# Side-chain replacements in a minibinder against TnpV

The starting design is a 93-residue minibinder that rests its second and fourth helices against a helical surface of the TnpV protein from Bacillota. All structures and binding changes described here come from a computational assessment of predicted interfaces, with nothing measured.

Target sequence: MPQHITDEHNGLSYTLHGDYYFPDLELPEQQPIGKWGRLHLRHLESNHPGHFQRLLLTGALNAYLHAVDEQASERFDVLMKGYAQSWGITEALKAEDPIKWVGLMNLARAEAEHNVMTEIICA

Starting design: SNDDGEDNPEDEKKIKKLLEKLGKLLKKLAKAKDDEERSKLLPQIADVVFEIYRLAKKQSAKFRAEVVKELKRLMKDSVPIQRFAKVIEEALQ

In silico complex, binder last:
Amino acid sequence: MPQHITDEHNGLSYTLHGDYYFPDLELPEQQPIGKWGRLHLRHLESNHPGHFQRLLLTGALNAYLHAVDEQASERFDVLMKGYAQSWGITEALKAEDPIKWVGLMNLARAEAEHNVMTEIICA
Amino acid sequence: SNDDGEDNPEDEKKIKKLLEKLGKLLKKLAKAKDDEERSKLLPQIADVVFEIYRLAKKQSAKFRAEVVKELKRLMKDSVPIQRFAKVIEEALQ
């Protein structure tokens, strides 16, 4: 019997322990998870172990983290567009004052990250 | 590194006043209650820092280093502002 197998229907890998295959602790990529989903996973494991265990045992973890990742990404994009409009981060500014443009972009990115972390990832 | 600026006492006085204004704005940011208040303060802080930059880049390398040191001290407790200030600090050096 092979030591490792992959179920082609769900994309999960399994490792043989004794006579039974157990799913590997790391889920295969079924739906994409970016940096936000991975950050929330760490928060979930550390701060909400019961919720994490339920998601893992019911097979819902990947879908949950993908949804968090999409929510965080959408919120980040909304915040970045808002800062660009309200702070005047434009192509004209980039041409006139590239140091100011880069600085304001870095500020917007850092503030958007802060807000997503507090509102979604570590909530 | 090129030490090509000359110190101007009038600009140095203006920089010191701008650093005081920056400190006051950063205190207000630390007390901000919500994202809307932060969003109004952050561009004001950025404008003050850019004015400091424009004046300081004309000064000696020694004075520019003093400005960078003071900027780091004032902004040490605000991560978003630190990321912004790093671009300015590098441009002054």

On binder helix 2, S39, L42 and P43 gather around target W87, while R38 and D47 form salt bridges with target E111 and K100, respectively. On helix 4, P80, R83, F84 and V87 follow the target from V102 to E113. Each variant is built from and compared with the reference, the best design so far. Replacements always refer to binder residues.

## 1. F84L

Problem: Binder F84 lies against target G103 and L107. What happens with leucine here?

Solution: Predicted affinity rises sharply, and F84L enters the reference. Leucine keeps the contact with target G103, which binder F50 now also reaches. The helices may settle differently around this glycine, though the contacts do not establish why the gain is so large.

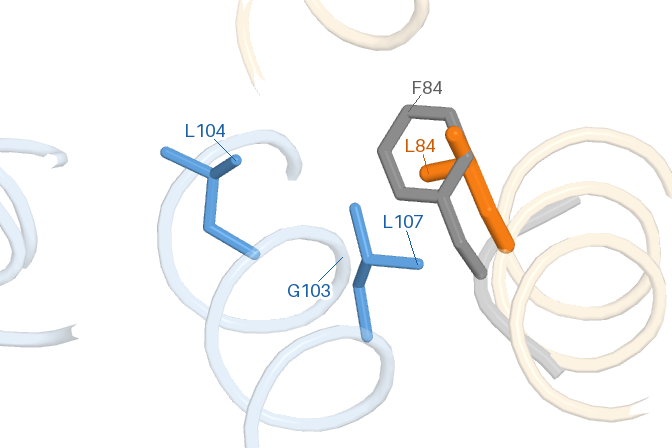
F84L beside target G103, L104 and L107, with the old side chain gray, the new one orange and target residues blue. In every panel, a dashed line is a polar contact in that particular model; a bond that most other predictions lack is treated as absent in the text.

## 2. D47Y

Problem: On helix 2, D47 forms a salt bridge with target K100. How does tyrosine compare?

Solution: It is expected to reduce affinity greatly, so D47 stays. The complex cannot be modelled reliably. Losing the charge and adding a bulky ring are both possible causes.

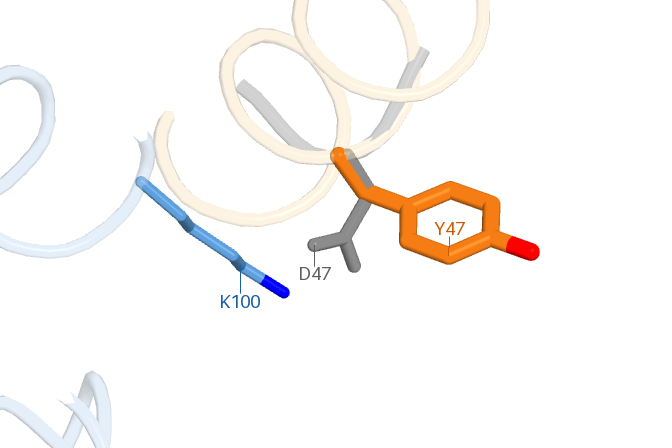
D47Y near target K100, with the variant laid onto the reference pose.

## 3. L42I, D47E and V79E

Problem: Binder L42 touches target W87, L107 and E111, binder D47 pairs with target K100, and V79 on helix 4 has no steady partner. What follows from replacing all three?

Solution: Predicted affinity falls steeply, and the reference stands. I42 and E47 keep the same partners and E79 finds none, but binder S39 loses its backbone hydrogen bond to target W87. Helix 2 may sit less well, although no single replacement can be blamed.

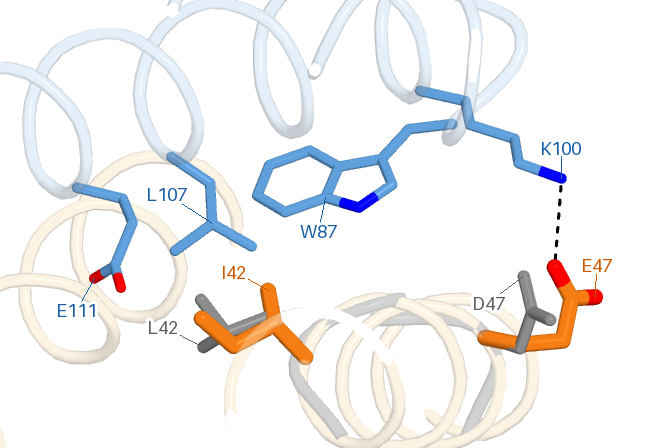
L42I and D47E with target W87, K100, L107 and E111.

## 4. P43K

Problem: P43, within helix 2, rests on target W87. What does lysine do in its place?

Solution: It is predicted to boost binding strongly and is carried forward. K43 touches target W87 and L104, binder S39 adds a hydrogen bond to target W87, and binder R38 settles against target E111. Removing proline probably relieves a helix distortion, while lysine's long carbon chain offers more reach.

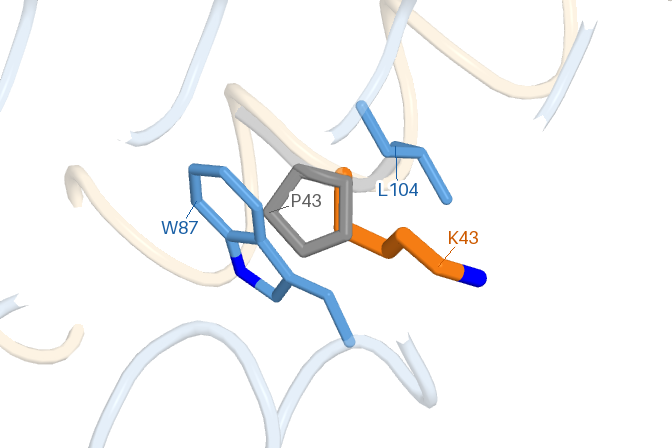
P43K with target W87 and L104.

## 5. L42F

Problem: Binder L42 sits among target W87, L107 and E111. How does an aromatic ring fare there?

Solution: Predicted affinity decreases, so leucine remains. F42 has the same neighbors, but contacts shift elsewhere: binder F50 trades target L104 for I99, and binder R38 loses its packing against target E111. The ring may be too bulky to preserve the fit.

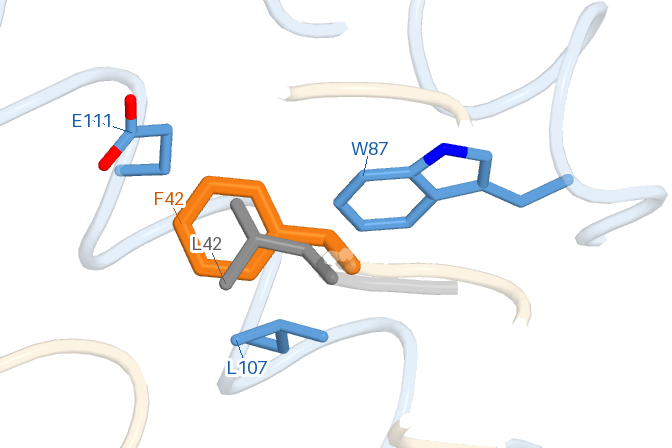
L42F among target W87, L107 and E111.

## 6. S39I, P80W and V87M

Problem: Binder S39 hydrogen-bonds to target W87. On helix 4, P80 meets target A110 and E111, and V87 meets target V102, G103 and N106. What do three larger, hydrophobic side chains do?

Solution: Together they are predicted to diminish binding severely, and none is kept. No dependable placement of the binder emerges. Crowding by tryptophan is plausible, but its effect is not isolated.

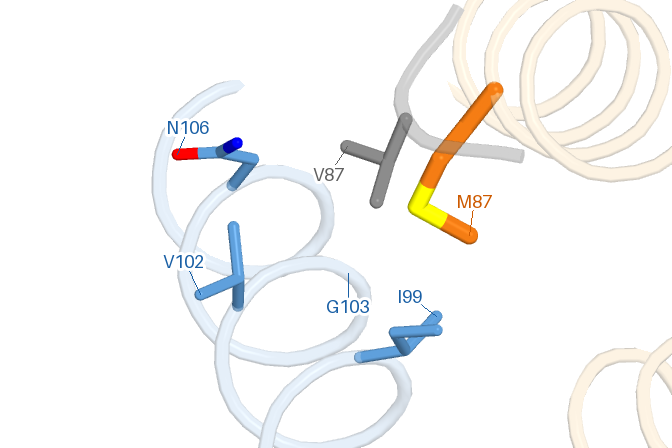
V87M with target I99, V102, G103 and N106.

## 7. R38Y, S39I and V87Y

Problem: Binder R38 pairs with target E111, binder S39 bonds to target W87, and binder V87 covers target V102, G103 and N106. How does this combination compare?

Solution: Predicted affinity falls, leaving the reference unchanged. Y38 hydrogen-bonds to target E111, I39 lies against target Y83 and W87, and Y87 bonds to the backbone of target I99. These contacts may not repay the lost salt bridge at binder position 38.

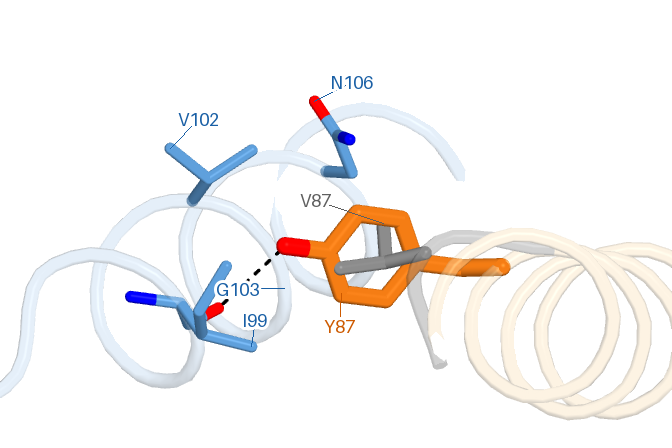
V87Y with target I99, V102, G103 and N106.

## 8. R83A

Problem: On helix 4, R83 leans on target A110. What happens when it is trimmed to alanine?

Solution: Predicted affinity hardly moves, and the reference keeps R83. Alanine touches target N106 instead, suggesting that the long, charged side chain adds little here.

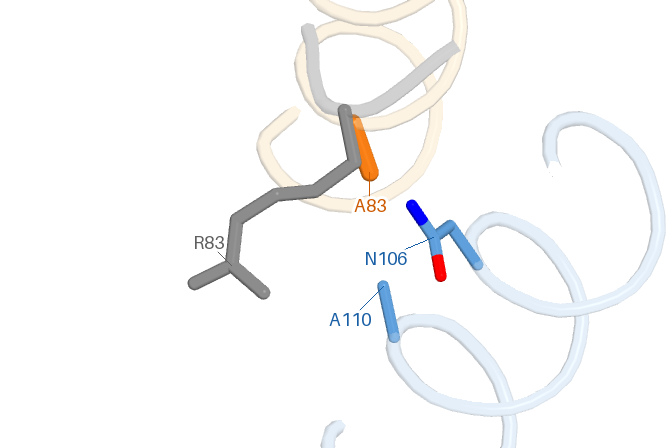
R83A beside target N106 and A110.

## 9. V87Y

Problem: Binder V87 contacts target V102, G103 and N106. What does tyrosine do on its own?

Solution: Expected affinity is about the same, so valine stays. Y87 covers target I99, V102 and G103 and hydrogen-bonds to that isoleucine's backbone. Binder L42, F50 and L84 lose or exchange contacts, so gains and losses may cancel. This points toward the other replacements, or their combination, in variant 7.

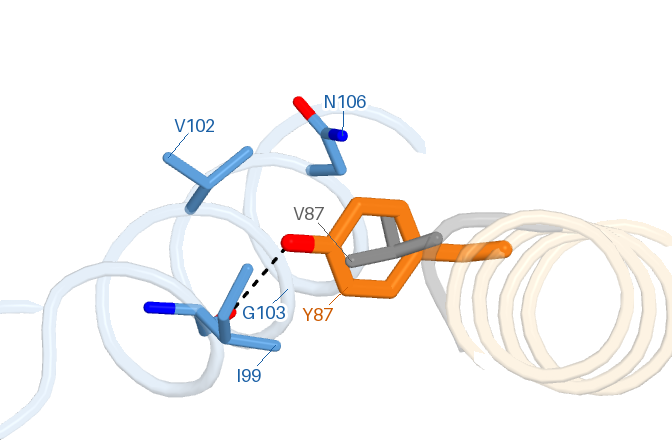
V87Y beside target I99, V102, G103 and N106.

## 10. L42R

Problem: Binder L42 touches acidic E111 as well as W87 and L107 on the target. What is the effect of a positive charge?

Solution: A large decrease in predicted affinity keeps L42 in place. R42 forms a salt bridge with target E111, but binder R38 loses its own, and position 42 no longer touches target L107. Arginine appears to give up hydrophobic packing merely to take over an existing charge pair.

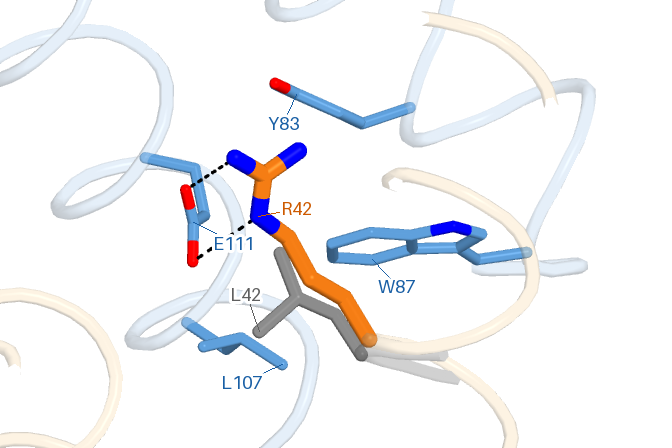
L42R with target Y83, W87, L107 and E111.

## 11. K43L, F50Y and L84V

Problem: On helix 2, K43 touches target W87 and L104, and F50 touches target K100, G103 and L104. Binder L84 also meets target G103. What comes of changing them together?

Solution: The set is expected to reduce affinity greatly and is dropped. L43 retains only target W87, Y50 lies against target D97 and K100 with a hydrogen bond to the aspartate, and V84 meets target L107. None now covers target G103 or L104, which may explain the loss.

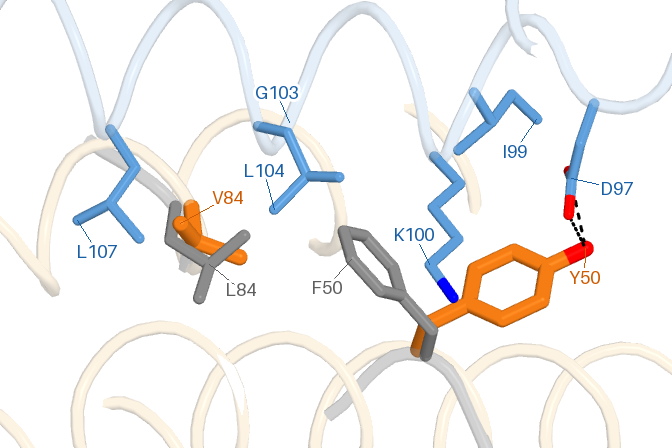
F50Y and L84V with target D97, I99, K100, G103, L104 and L107.

## 12. S39M

Problem: Binder S39 hydrogen-bonds to target W87 through both backbone and side chain. How does methionine compare?

Solution: Predicted binding is essentially unchanged, and serine remains. M39 keeps the backbone bond and spreads over target Y83, S86 and W87. The added packing may offset the loss of the hydroxyl.

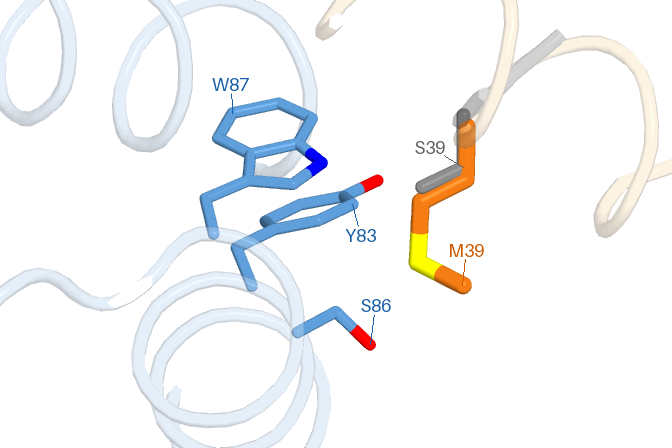
S39M with target Y83, S86 and W87.

## 13. F50I, R83A and K86E

Problem: Binder F50 covers target K100, G103 and L104. On helix 4, R83 touches target A110 and K86 has no lasting contact. What do these replacements do together?

Solution: Predicted affinity holds roughly level, and the reference stands. I50 keeps only target K100, A83 grazes target N106 and A110, and E86 has no partner. Binder K43 also comes near the like-charged target K100. The contacts do not explain why this costs so little.

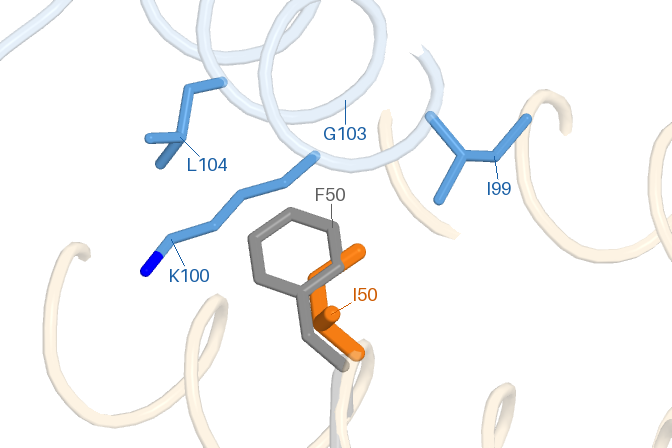
F50I with target I99, K100, G103 and L104.

## 14. L29F, D35I and I81L

Problem: L29 on helix 1 has no steady target contact, D35 on helix 2 sits near the like-charged target E119, and I81 on helix 4 brushes target L107. How does this variant fare?

Solution: Predicted affinity increases, and all three replacements join the reference. I35 rests on target N115, and binder R38 gains packing and a hydrogen bond with target H114. F29 and L81 add no target contacts. Relief of charge repulsion is a likely contributor, though changes within the binder could also matter.

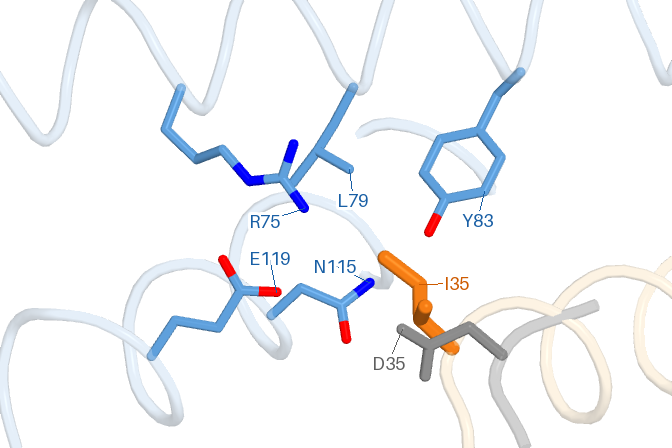
D35I with target R75, L79, Y83, N115 and E119.

## 15. L42Y, A46V and L81H

Problem: Binder L42 lies among target W87, L107 and E111. A46, a turn further along, grazes target L104 and L107, and binder L81 just reaches target L107. What happens when all three grow?

Solution: Predicted affinity falls far below that of the reference, which is retained. Y42 keeps the same partners, V46 meets target L104, and H81 has no stable contact. Binder F50 leaves target G103 and L104, so the combined bulk may displace helix 2.

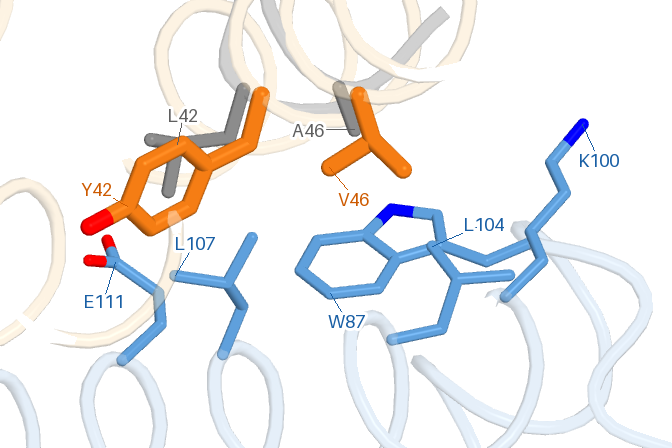
L42Y and A46V with target W87, K100, L104, L107 and E111.

## 16. L42H

Problem: Binder L42 offers only a nonpolar side chain to target W87, L107 and E111. What changes with histidine?

Solution: It is predicted to diminish binding, so leucine stays. H42 keeps those contacts and adds a hydrogen bond to target E111. That bond probably fails to compensate for placing a polar ring against hydrophobic neighbors.

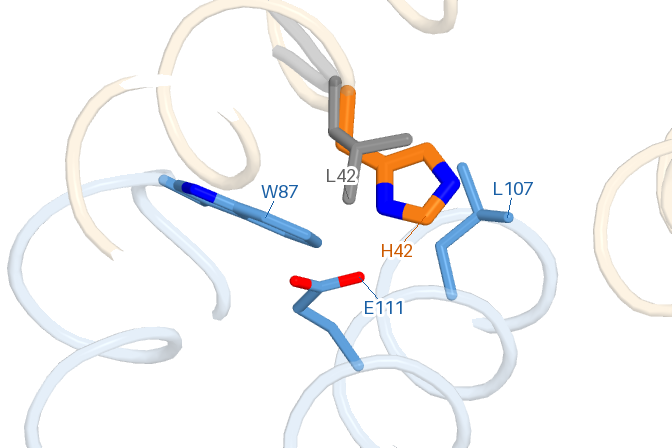
L42H among target W87, L107 and E111.

## 17. L84Y

Problem: In the current reference, binder L84 touches target G103 and L107. How does tyrosine do there?

Solution: Predicted affinity is little changed, and L84 is kept. Y84 has the same partners, while binder F50 moves from target G103 and L104 to D97 and I99. A ring evidently can fit in this background, so size alone is unlikely to explain variant 1.

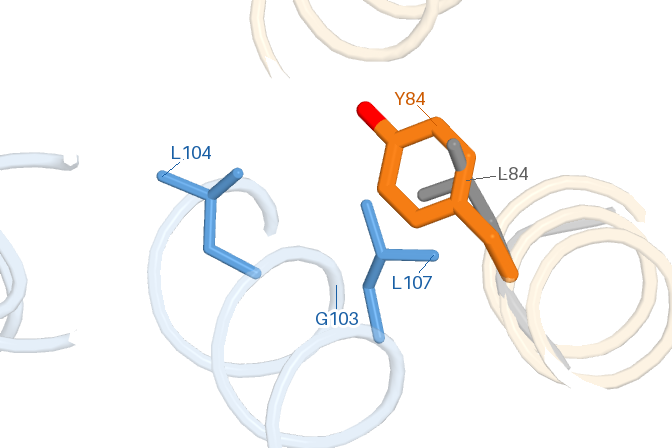
L84Y with target G103, L104 and L107.

## 18. R38M, P80D and L84M

Problem: Binder R38 engages target E111 and H114. On helix 4, P80 rests on target A110 and E111, and L84 on target G103 and L107. What is the effect of replacing all three?

Solution: Predicted affinity decreases sharply, and the reference stays. The binder's position is too uncertain to assign contacts. Removing a positive charge and adding a negative one near target E111 could be responsible.

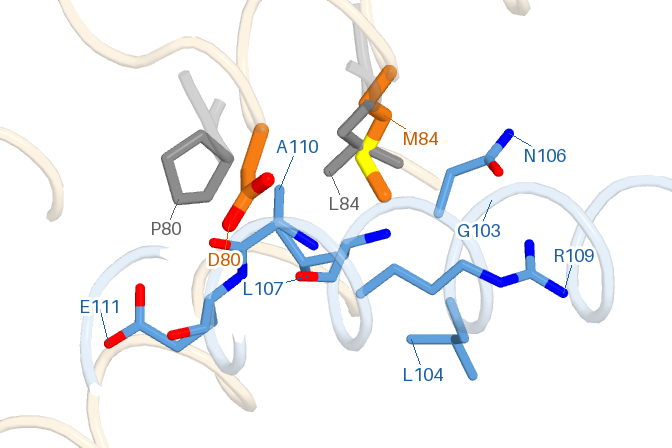
L84M and P80D laid onto the reference pose, with target G103, L104, N106, L107, R109, A110 and E111.

## The final design and the target's preferences

The best design is variant 14, which carries L29F, D35I, P43K, I81L and F84L. Its predicted affinity is far above that of the start, and its interface is modelled with confidence.

Final design: SNDDGEDNPEDEKKIKKLLEKLGKLLKKFAKAKDIEERSKLLKQIADVVFEIYRLAKKQSAKFRAEVVKELKRLMKDSVPLQRLAKVIEEALQ

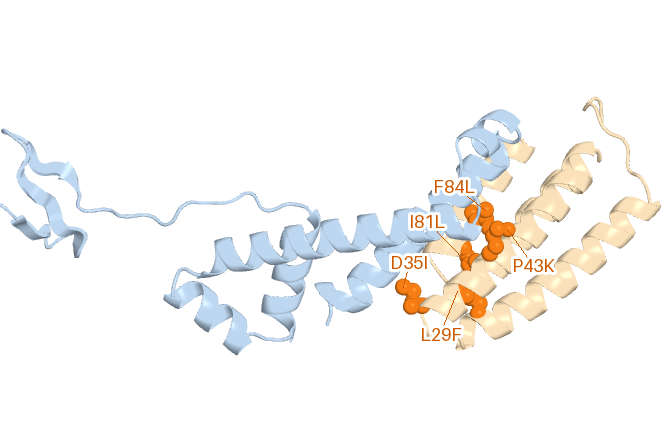
The final complex, with the target pale blue, the binder pale orange and side chains that differ from the start as orange spheres.

On helix 2, the predictions favor leucine at position 42, against target W87, L107 and E111, and lysine over proline at 43. Arginine at 38 engages target E111 and H114, and position 39 accepts serine or methionine beside target W87. Isoleucine at 35 appears preferable to an acid near target E119, though that evidence comes from a combined change. Binder F50 covers target K100, G103 and L104, with isoleucine tolerated in one combination.

On helix 4, the predictions favor leucine at 84 over the starting phenylalanine, with tyrosine comparable in the final background. Proline at 80 sits against target A110 and E111, while position 83 tolerates alanine and 87 tolerates tyrosine.

The predictions argue against rings or arginine at binder position 42 and tyrosine at 47, and less directly against replacing binder R38 or P80. They favor preserving the close fit around target W87 and L107 over adding a hydrogen bond or salt bridge at its expense.